Swapping side chains on a minibinder for an acetyltransferase domain

The target is an N-acetyltransferase domain-containing protein from Alphaproteobacteria.

Target sequence: MDIATRRMTADDLNALKGIDAAPTLNSTADRTADRIEGLASFLGQKAGAGLVAYALATDAMPELLLGYIIGFSVNQDAEIIDLVVRSDYRRQGIGRQLIKGFCDAFGDHVTYLEVARKNRPAYQLYLNMGFVEYGNRKAYYQTANGRDDAILMRKYGSISPDIKLKS

Starting minibinder: MTAEEELEEILESLSKIIQESYELVEKLKEVDPKRAMRFKYGDIVTLKMIRYAFFSLYKEVKRQ

Here is the predicted structure of the unmutated complex.
Amino acid sequence: MDIATRRMTADDLNALKGIDAAPTLNSTADRTADRIEGLASFLGQKAGAGLVAYALATDAMPELLLGYIIGFSVNQDAEIIDLVVRSDYRRQGIGRQLIKGFCDAFGDHVTYLEVARKNRPAYQLYLNMGFVEYGNRKAYYQTANGRDDAILMRKYGSISPDIKLKS
Amino acid sequence: MTAEEELEEILESLSKIIQESYELVEKLKEVDPKRAMRFKYGDIVTLKMIRYAFFSLYKEVKRQ
């Protein structure tokens, strides 16, 4: 399957309704319409940025959106806000392509993110992509199963400044 | 208090506000889930951008 990425636009919002962003085992999972409302609000922000991953169209099939990544850039630092891959297309390198594309486009200095401690697949993916821990926030995320810590991670870009801050 | 120390306190205060805002999202979902998502991906993202602006200033002050 030929996979590519491109800049997310408002025109992608309808096709993104087909992406199952959360498991159904959890009553706090966001409904598709609510998630799309959030993405529309995000795209209305000037500093906000997103990429979509898609399977290339063929003569038999239109292009298929497979996932997305959103974040922002301020003064050449960046933060990843969310990373979503279709559940039926996971473990095919789509998350890696989205992270790489985001960092290449927006992460000139430092790219930051926050990930739930119990979200081990995402945490491991970010480690494999060169992110390292620099802190945590205890009981930061409210989940259906109680609170979860946030792990703070960062990745230095090719022109990162050599400046460190306390969390 | 130095400018550096004041900026450290501002950054910590913004981090607490952002955390509390995420907690509010979960309560808002029970009342108005679309408004909760607009708050999460609009307003809270704005708060994070403001924190990064102060962080940029902090880096400049610390370098001097």
């Amino acid at each position: 399957m030929d996979i590519a990425t491109r800049r997310m636009t408002a025109d992608d919002l309808n096709a993104l309704k087909g992406i199952d962003a959360a498991p159904t085992l959890n009553s706090t999972a966001d409904r598709t319409a609510d998630r799309i409302e959030g993405l529309a609000s995000f795209l209305g922000q000037k500093a906000g940025a997103g990429l979509v991953a898609y399977a290339l169209a063929t003569d038999a099939m239109p292009e298929l959106l497979l996932g997305y990544i959103i974040g922002f850039s301020v003064n050449q630092d960046a933060e990843i806000i969310d990373l979503v891959v279709r559940s039926d297309y996971r473990r095919q390198g789509i998350g890696r392509q989205l992270i790489k594309g985001f960092c290449d486009a927006f992460g000139d200095h430092v790219t930051y993110l926050e990930v739930a401690r119990k979200n081990r697949p995402a945490y491991q993916l970010y480690l494999n992509m060169g992110f390292v821990e620099y802190g945590n926030r205890k009981a930061y995320y409210q989940t259906a199963n109680g609170r979860d810590d946030a792990i703070l991670m960062r990745k230095y870009g090719s022109i990162s400044p050599d400046i460190k801050l306390k969390s | 208090m130095t400018a550096e120390e004041e900026l450290e306190e501002i950054l910590e205060s913004l981090s607490k506000i952002i955390q509390e805002s995420y907690e509010l999202v979960e309560k808002l979902k029970e009342v108005d889930p679309k408004r909760a998502m607009r708050f999460k991906y609009g307003d809270i993202v704005t708060l994070k951008m403001i924190r990064y602006a102060f962080f940029s200033l902090y880096k400049e002050v610390k370098r001097q």

Every structure here, and every verdict on whether binding rises, falls or holds, is computed rather than measured.

1. How do K34I, M37R and Y41I affect recognition of the target? Prediction: recognition looks essentially the same. The binder's Y41 packs against the target's G38, I70 and I81 and hydrogen-bonds to D82 and the Q45 backbone; isoleucine keeps only G38. The new R37 forms a salt bridge with the target's D82, perhaps compensating, while I34 still touches its E37. The starting design remains the parent sequence.

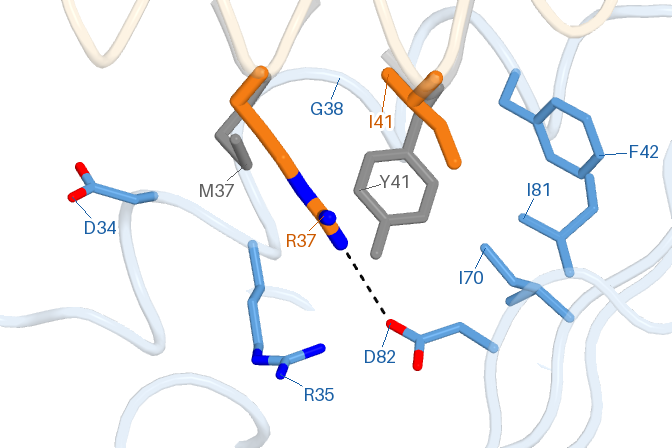
Y41I and M37R near the target's G38, I70, I81 and D82, with old side chains gray, new ones orange and target residues blue. Only one of the repeated predictions is pictured each time, with dashes for its possible hydrogen bonds; the text goes by what most predictions agree on, which may be fewer bonds.

2. Do D43S and M49N improve complementarity at the interface? Prediction: no, binding worsens. The binder's M49 lies across the target's Q45, A47, F72 and V74, a largely greasy patch that the shorter, polar asparagine only grazes. That seems the likelier cause, since binder position 43 has little contact before or after. Neither swap is kept.

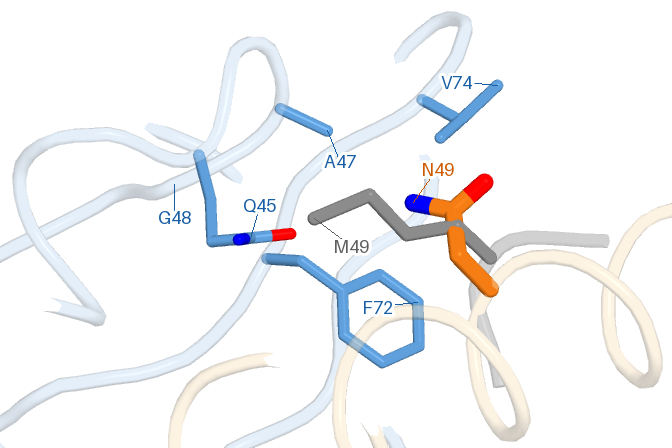
M49N beside the target's Q45, A47, F72 and V74.

3. Do E26A, D43Q and K48D give stronger binding than the parent sequence? Prediction: no, binding weakens sharply. No reliable pose emerges, so only the old contacts offer clues. The binder's E26 rests on the target's Q142, and its K48 forms salt bridges with the target's E79 and E114. An aspartate facing those acids would plausibly be repelled. All three swaps are dropped.

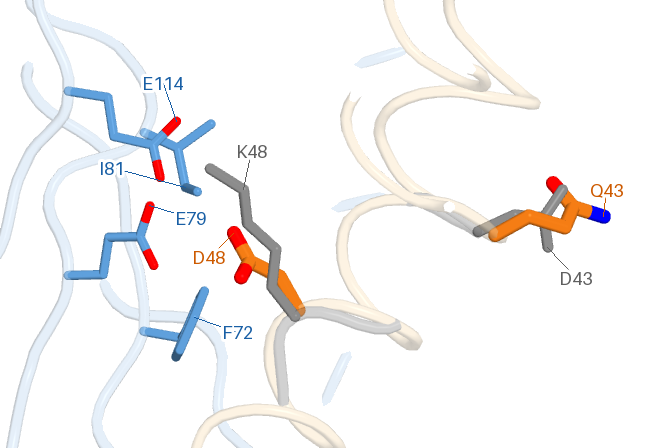
K48D and D43Q with the target's F72, E79, I81 and E114.

4. What does E6M do to recognition? Prediction: essentially nothing. Neither glutamate nor methionine makes lasting contact with the target from this spot early in the binder's first helix, and the parent sequence stands.

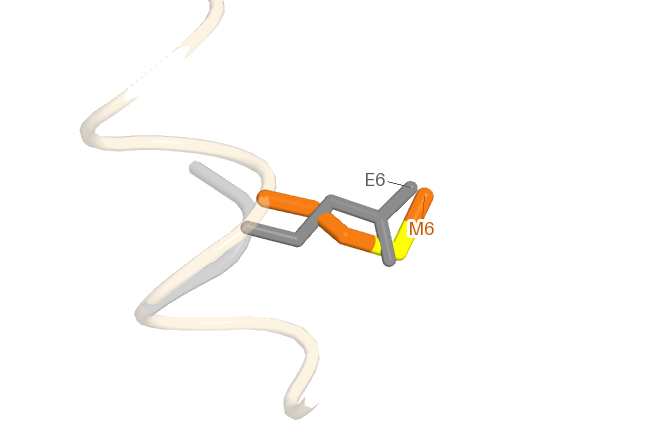
E6M, with no target residue near enough to draw.

5. Do Y22L, P33S and R51Y make the surfaces fit better? Prediction: yes, binding improves. Binder L22 packs on the target's Y140, as the tyrosine did. Where proline only leaned on the target's D34, S33 hydrogen-bonds to both D34 and R31. Y51 has no steady partner, giving up a salt bridge to the target's E114 but also ending a like-charge encounter with R137. The new bonds or the eased repulsion could explain the gain, and all three swaps enter the parent sequence.

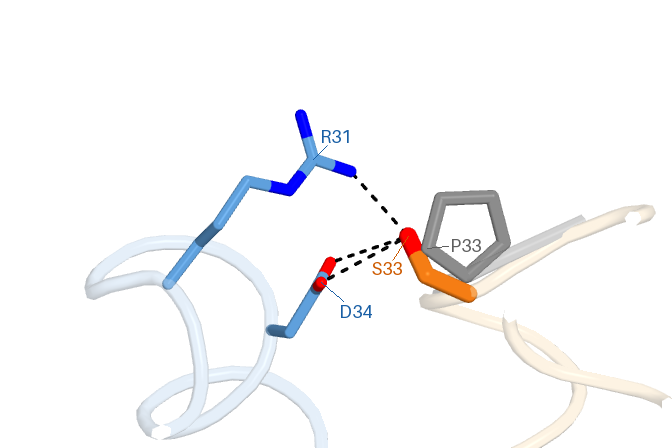
P33S next to the target's R31 and D34.

6. Is binding stronger with E23K and Y41F? Prediction: no, it matches the parent sequence, which stays. Binder K23 trades a salt bridge with the target's R147 for packing on Y140. F41 loses the hydrogen bond to the target's D82 but keeps the ring against G38, I70 and I81, suggesting that the hydroxyl is dispensable.

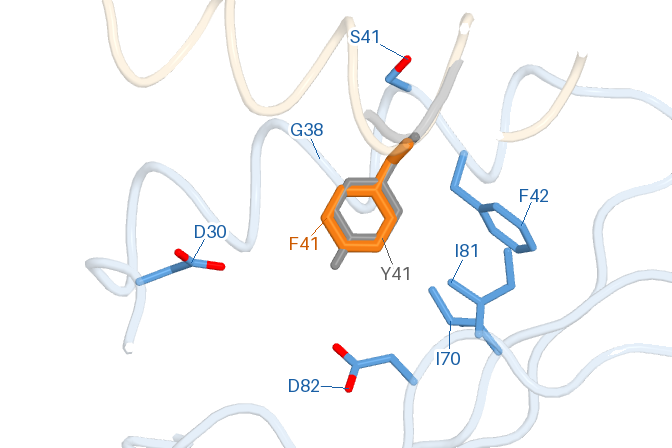
Y41F among the target's G38, I70, I81 and D82.

7. How does recognition respond to K34G, K40Y and F55T? Prediction: it suffers badly. Binder G34 loses the lysine's packing on the target's E37, and glycine may also loosen the second helix. Y40 finds a new contact with the target's I81, while T55 gives up a faint one with Y112. The blame cannot be divided, and none is kept.

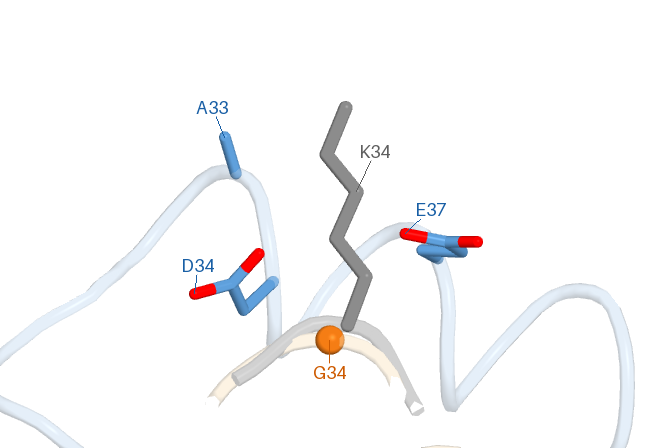
K34G beside the target's A33, D34 and E37.

8. Does Y41S improve complementarity? Prediction: no, binding worsens greatly. Serine hydrogen-bonds to the backbone of the target's G38 and touches F42, but no longer reaches I70, I81 or D82. Phenylalanine was tolerated here, as was isoleucine alongside other swaps, so this binder position appears to need hydrophobic bulk. Y41 stays.

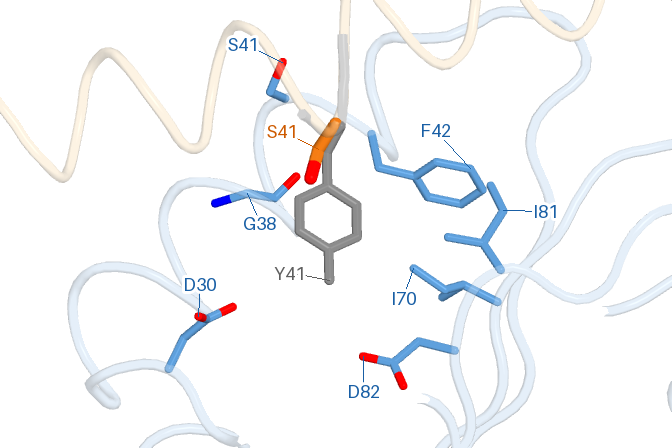
Y41S with the target's G38, F42, I70, I81 and D82.

9. Do K34A and K59E strengthen binding over the parent sequence? Prediction: no, it becomes far weaker. Binder A34 still touches the target's E37, but E59 loses the lysine's salt bridge to the target's D77. An acid near that acidic residue may be costly, though the alanine could contribute too. Both are discarded.

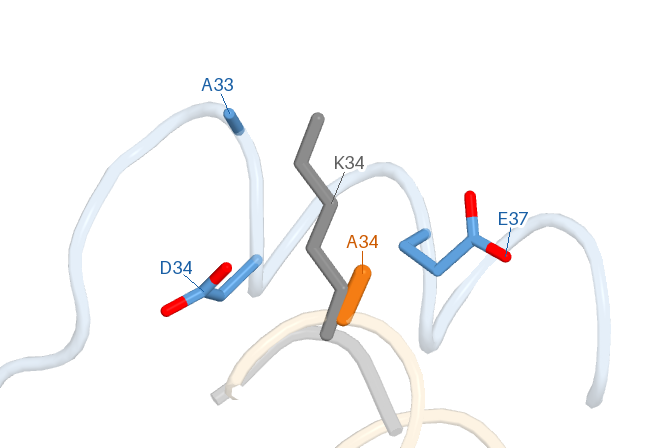
K34A near the target's A33, D34 and E37.

10. What effect do L22I and K59D have on recognition? Prediction: it falls steeply. Binder I22 keeps the packing on the target's Y140, whereas D59 forfeits the bridge to its D77. Together with step 9, this points toward negative charge at binder position 59 as the problem, although neither step tests it alone. The parent sequence is unchanged.

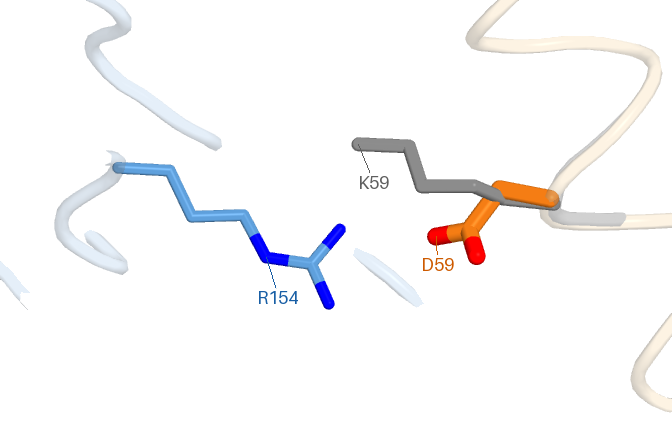
K59D near the target's R154, with the old binder laid onto the new pose.

11. Do V45W and K62Y make a better-matched interface? Prediction: no, binding is much worse. Binder V45 sits against the target's F42 and F72, and tryptophan extends that to I70, G71 and I81. Yet the binder's Y41 loses its own hold on I81, so the large ring may be crowding its neighbor. Binder position 62 stays out of steady contact. Neither swap survives.

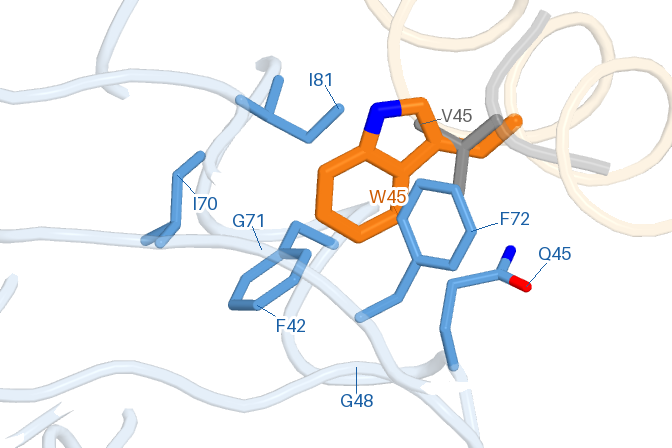
V45W against the target's F42, I70, G71, F72 and I81.

12. Do Q19K and E23D bring stronger binding than the parent sequence? Prediction: yes, stronger binding results. Binder K19 still packs on the target's Y140, though it brings a positive charge near R147, and the shorter D23 preserves the salt bridge to R147. These contacts hardly explain the gain, but added packing along the binder's second helix, including M37 on the target's D30, may help. Both swaps are carried forward.

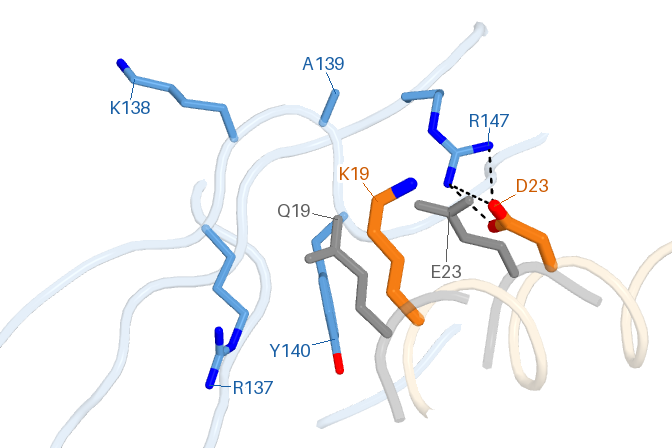
Q19K and E23D near the target's Y140 and R147.

13. How does Y52R change recognition? Prediction: recognition improves. The binder's tyrosine packs on the target's F72, V74, E79 and Y112 and hydrogen-bonds to E79. Arginine keeps F72 and Y112 and forms a salt bridge with E79, which the binder's K48 relinquishes. A long side chain with a charged tip seems well suited to aromatic rings beside an acid. The binder's Y51 and K59 also gain hydrogen bonds, to the target's R137 and Y112 respectively. R52 joins the parent sequence.

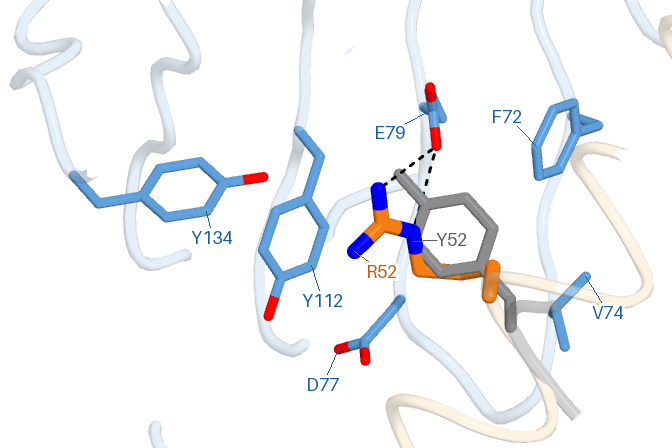
Y52R with the target's F72, V74, E79 and Y112.

14. Is complementarity better with R38K, K40L and Y51L? Prediction: no, binding drops sharply. Binder K38 retains the salt bridge to the target's E37 but lets go of S41. The leucines cannot make the hydrogen bonds that binder K40 and Y51 form with the target's S27 and R137. These polar losses may add up, and the set is dropped.

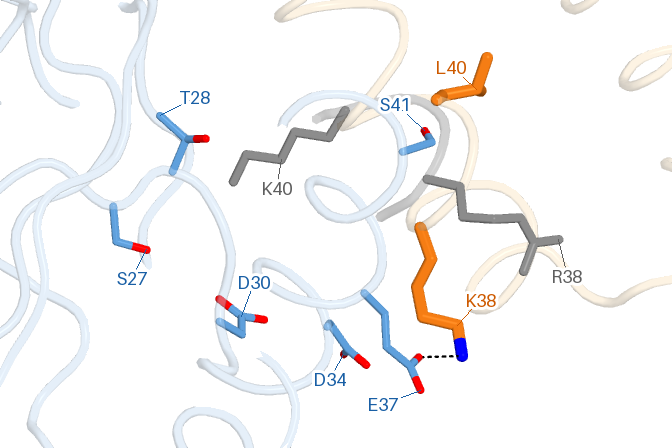
R38K and K40L near the target's S27, D30, E37 and S41.

15. Does S15D bind more strongly than the parent sequence? Prediction: no, the two are about level. The binder's hydrogen bond to the target's R137 becomes a salt bridge with some packing. The cost of stripping water from the charges may cancel any benefit, and S15 stays.

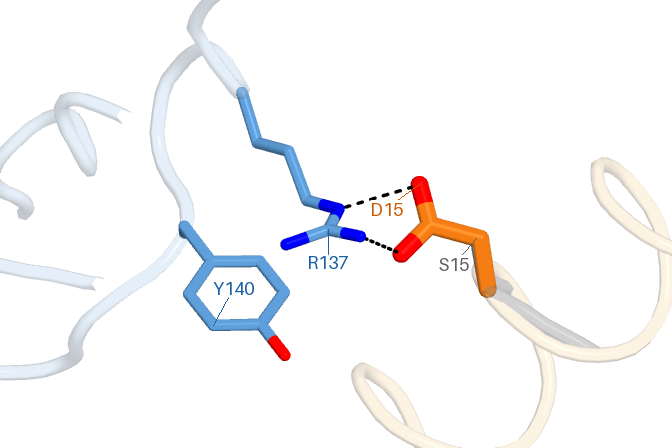
S15D beside the target's R137 and Y140.

16. What does K40R mean for recognition? Prediction: it looks much the same. The binder exchanges a hydrogen bond to the target's S27 for a salt bridge to D30 in the same loop. Either long, basic side chain apparently serves, and the parent sequence keeps lysine.

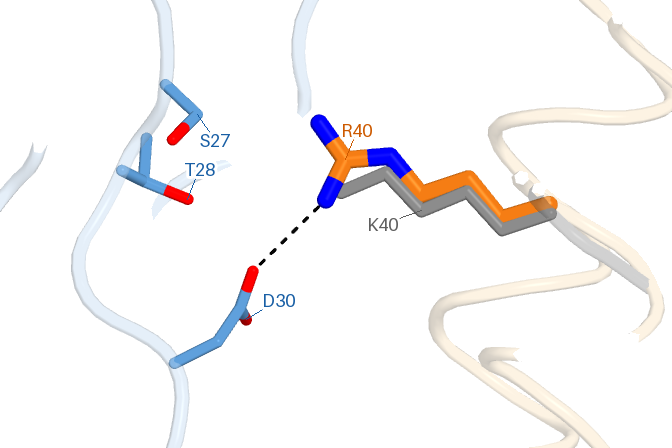
K40R by the target's S27, T28 and D30.

17. Do K19Q and K59L improve the fit? Prediction: no, binding is about unchanged. Binder Q19 holds the target's Y140 and A139 backbone as lysine does, without the like charge near R147. L59 loses the bonds to the target's D77 and Y112. Unless the swaps offset each other, that salt bridge is expendable, so the acids of steps 9 and 10 may have done harm beyond removing it. Neither swap is adopted.

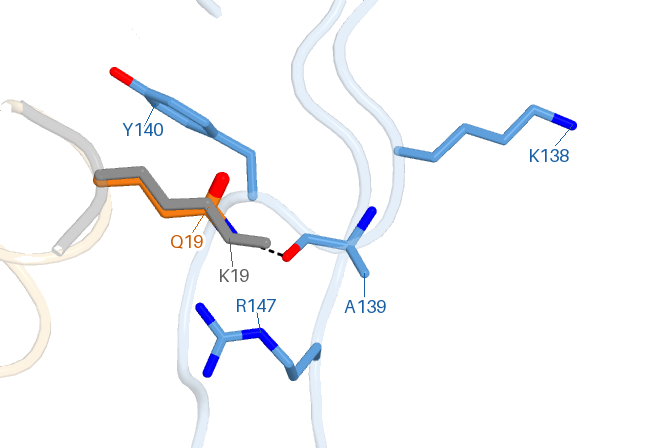
K19Q with the target's A139, Y140 and R147.

18. Do R38Y and R52K yield stronger binding than the parent sequence? Prediction: no, binding weakens. Binder Y38 packs on the target's E37, G38 and S41, but its salt bridge to E37 becomes a hydrogen bond. K52 keeps the bridge to the target's E79, while the binder's K48 loses its bridge to E114. Those lost charge pairs may outweigh the added packing, and both arginines stay.

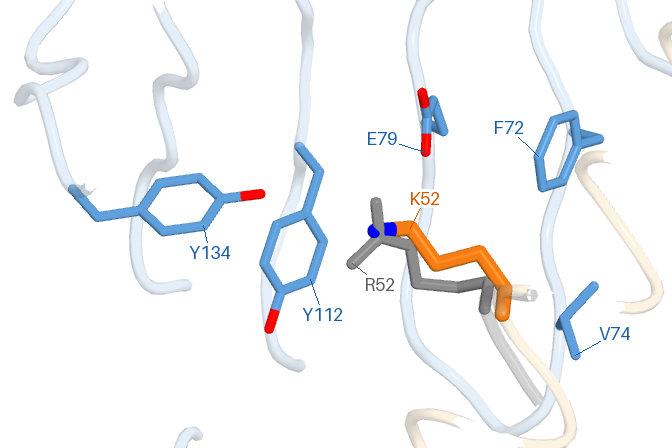
R52K among the target's F72, V74, E79 and Y112.

The best design comes from step 13 and carries Q19K, Y22L, E23D, P33S, R51Y and Y52R. It is predicted to bind far better than the starting design, with a confidently modelled interface.

Final minibinder: MTAEEELEEILESLSKIIKESLDLVEKLKEVDSKRAMRFKYGDIVTLKMIYRAFFSLYKEVKRQ

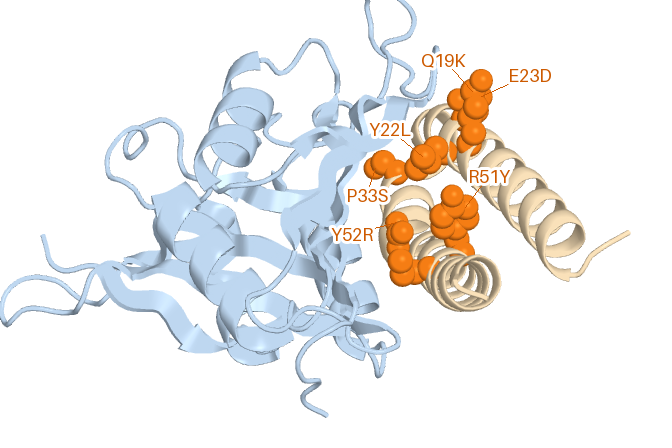
The final complex, with the target pale blue, the binder pale orange and side chains that differ from the start as orange spheres.

So what does this target want? The predictions favor a hydrophobic center on the binder's second helix: an aromatic ring at 41 against the target's G38, I70 and I81, a compact valine at 45 against F42 and F72, and methionine at 49 over A47, F72 and V74. Around it they favor positive charge, with binder R38, K48 and R52 meeting the target's E37, E114 and E79. Arginine at 52 is the one gain traced to a single swap.

At the edges, the favored design uses binder S33 to hydrogen-bond to the target's R31 and D34, and Y51 to reach R137. Its positions 19 and 22 pack on the target's Y140, and an acid at 23 pairs with R147.

The predictions argue most clearly against serine at binder position 41. On evidence from combined swaps, they also disfavor acids at 48 or 59, tryptophan at 45, a short polar residue at 49, and glycine or alanine at 34.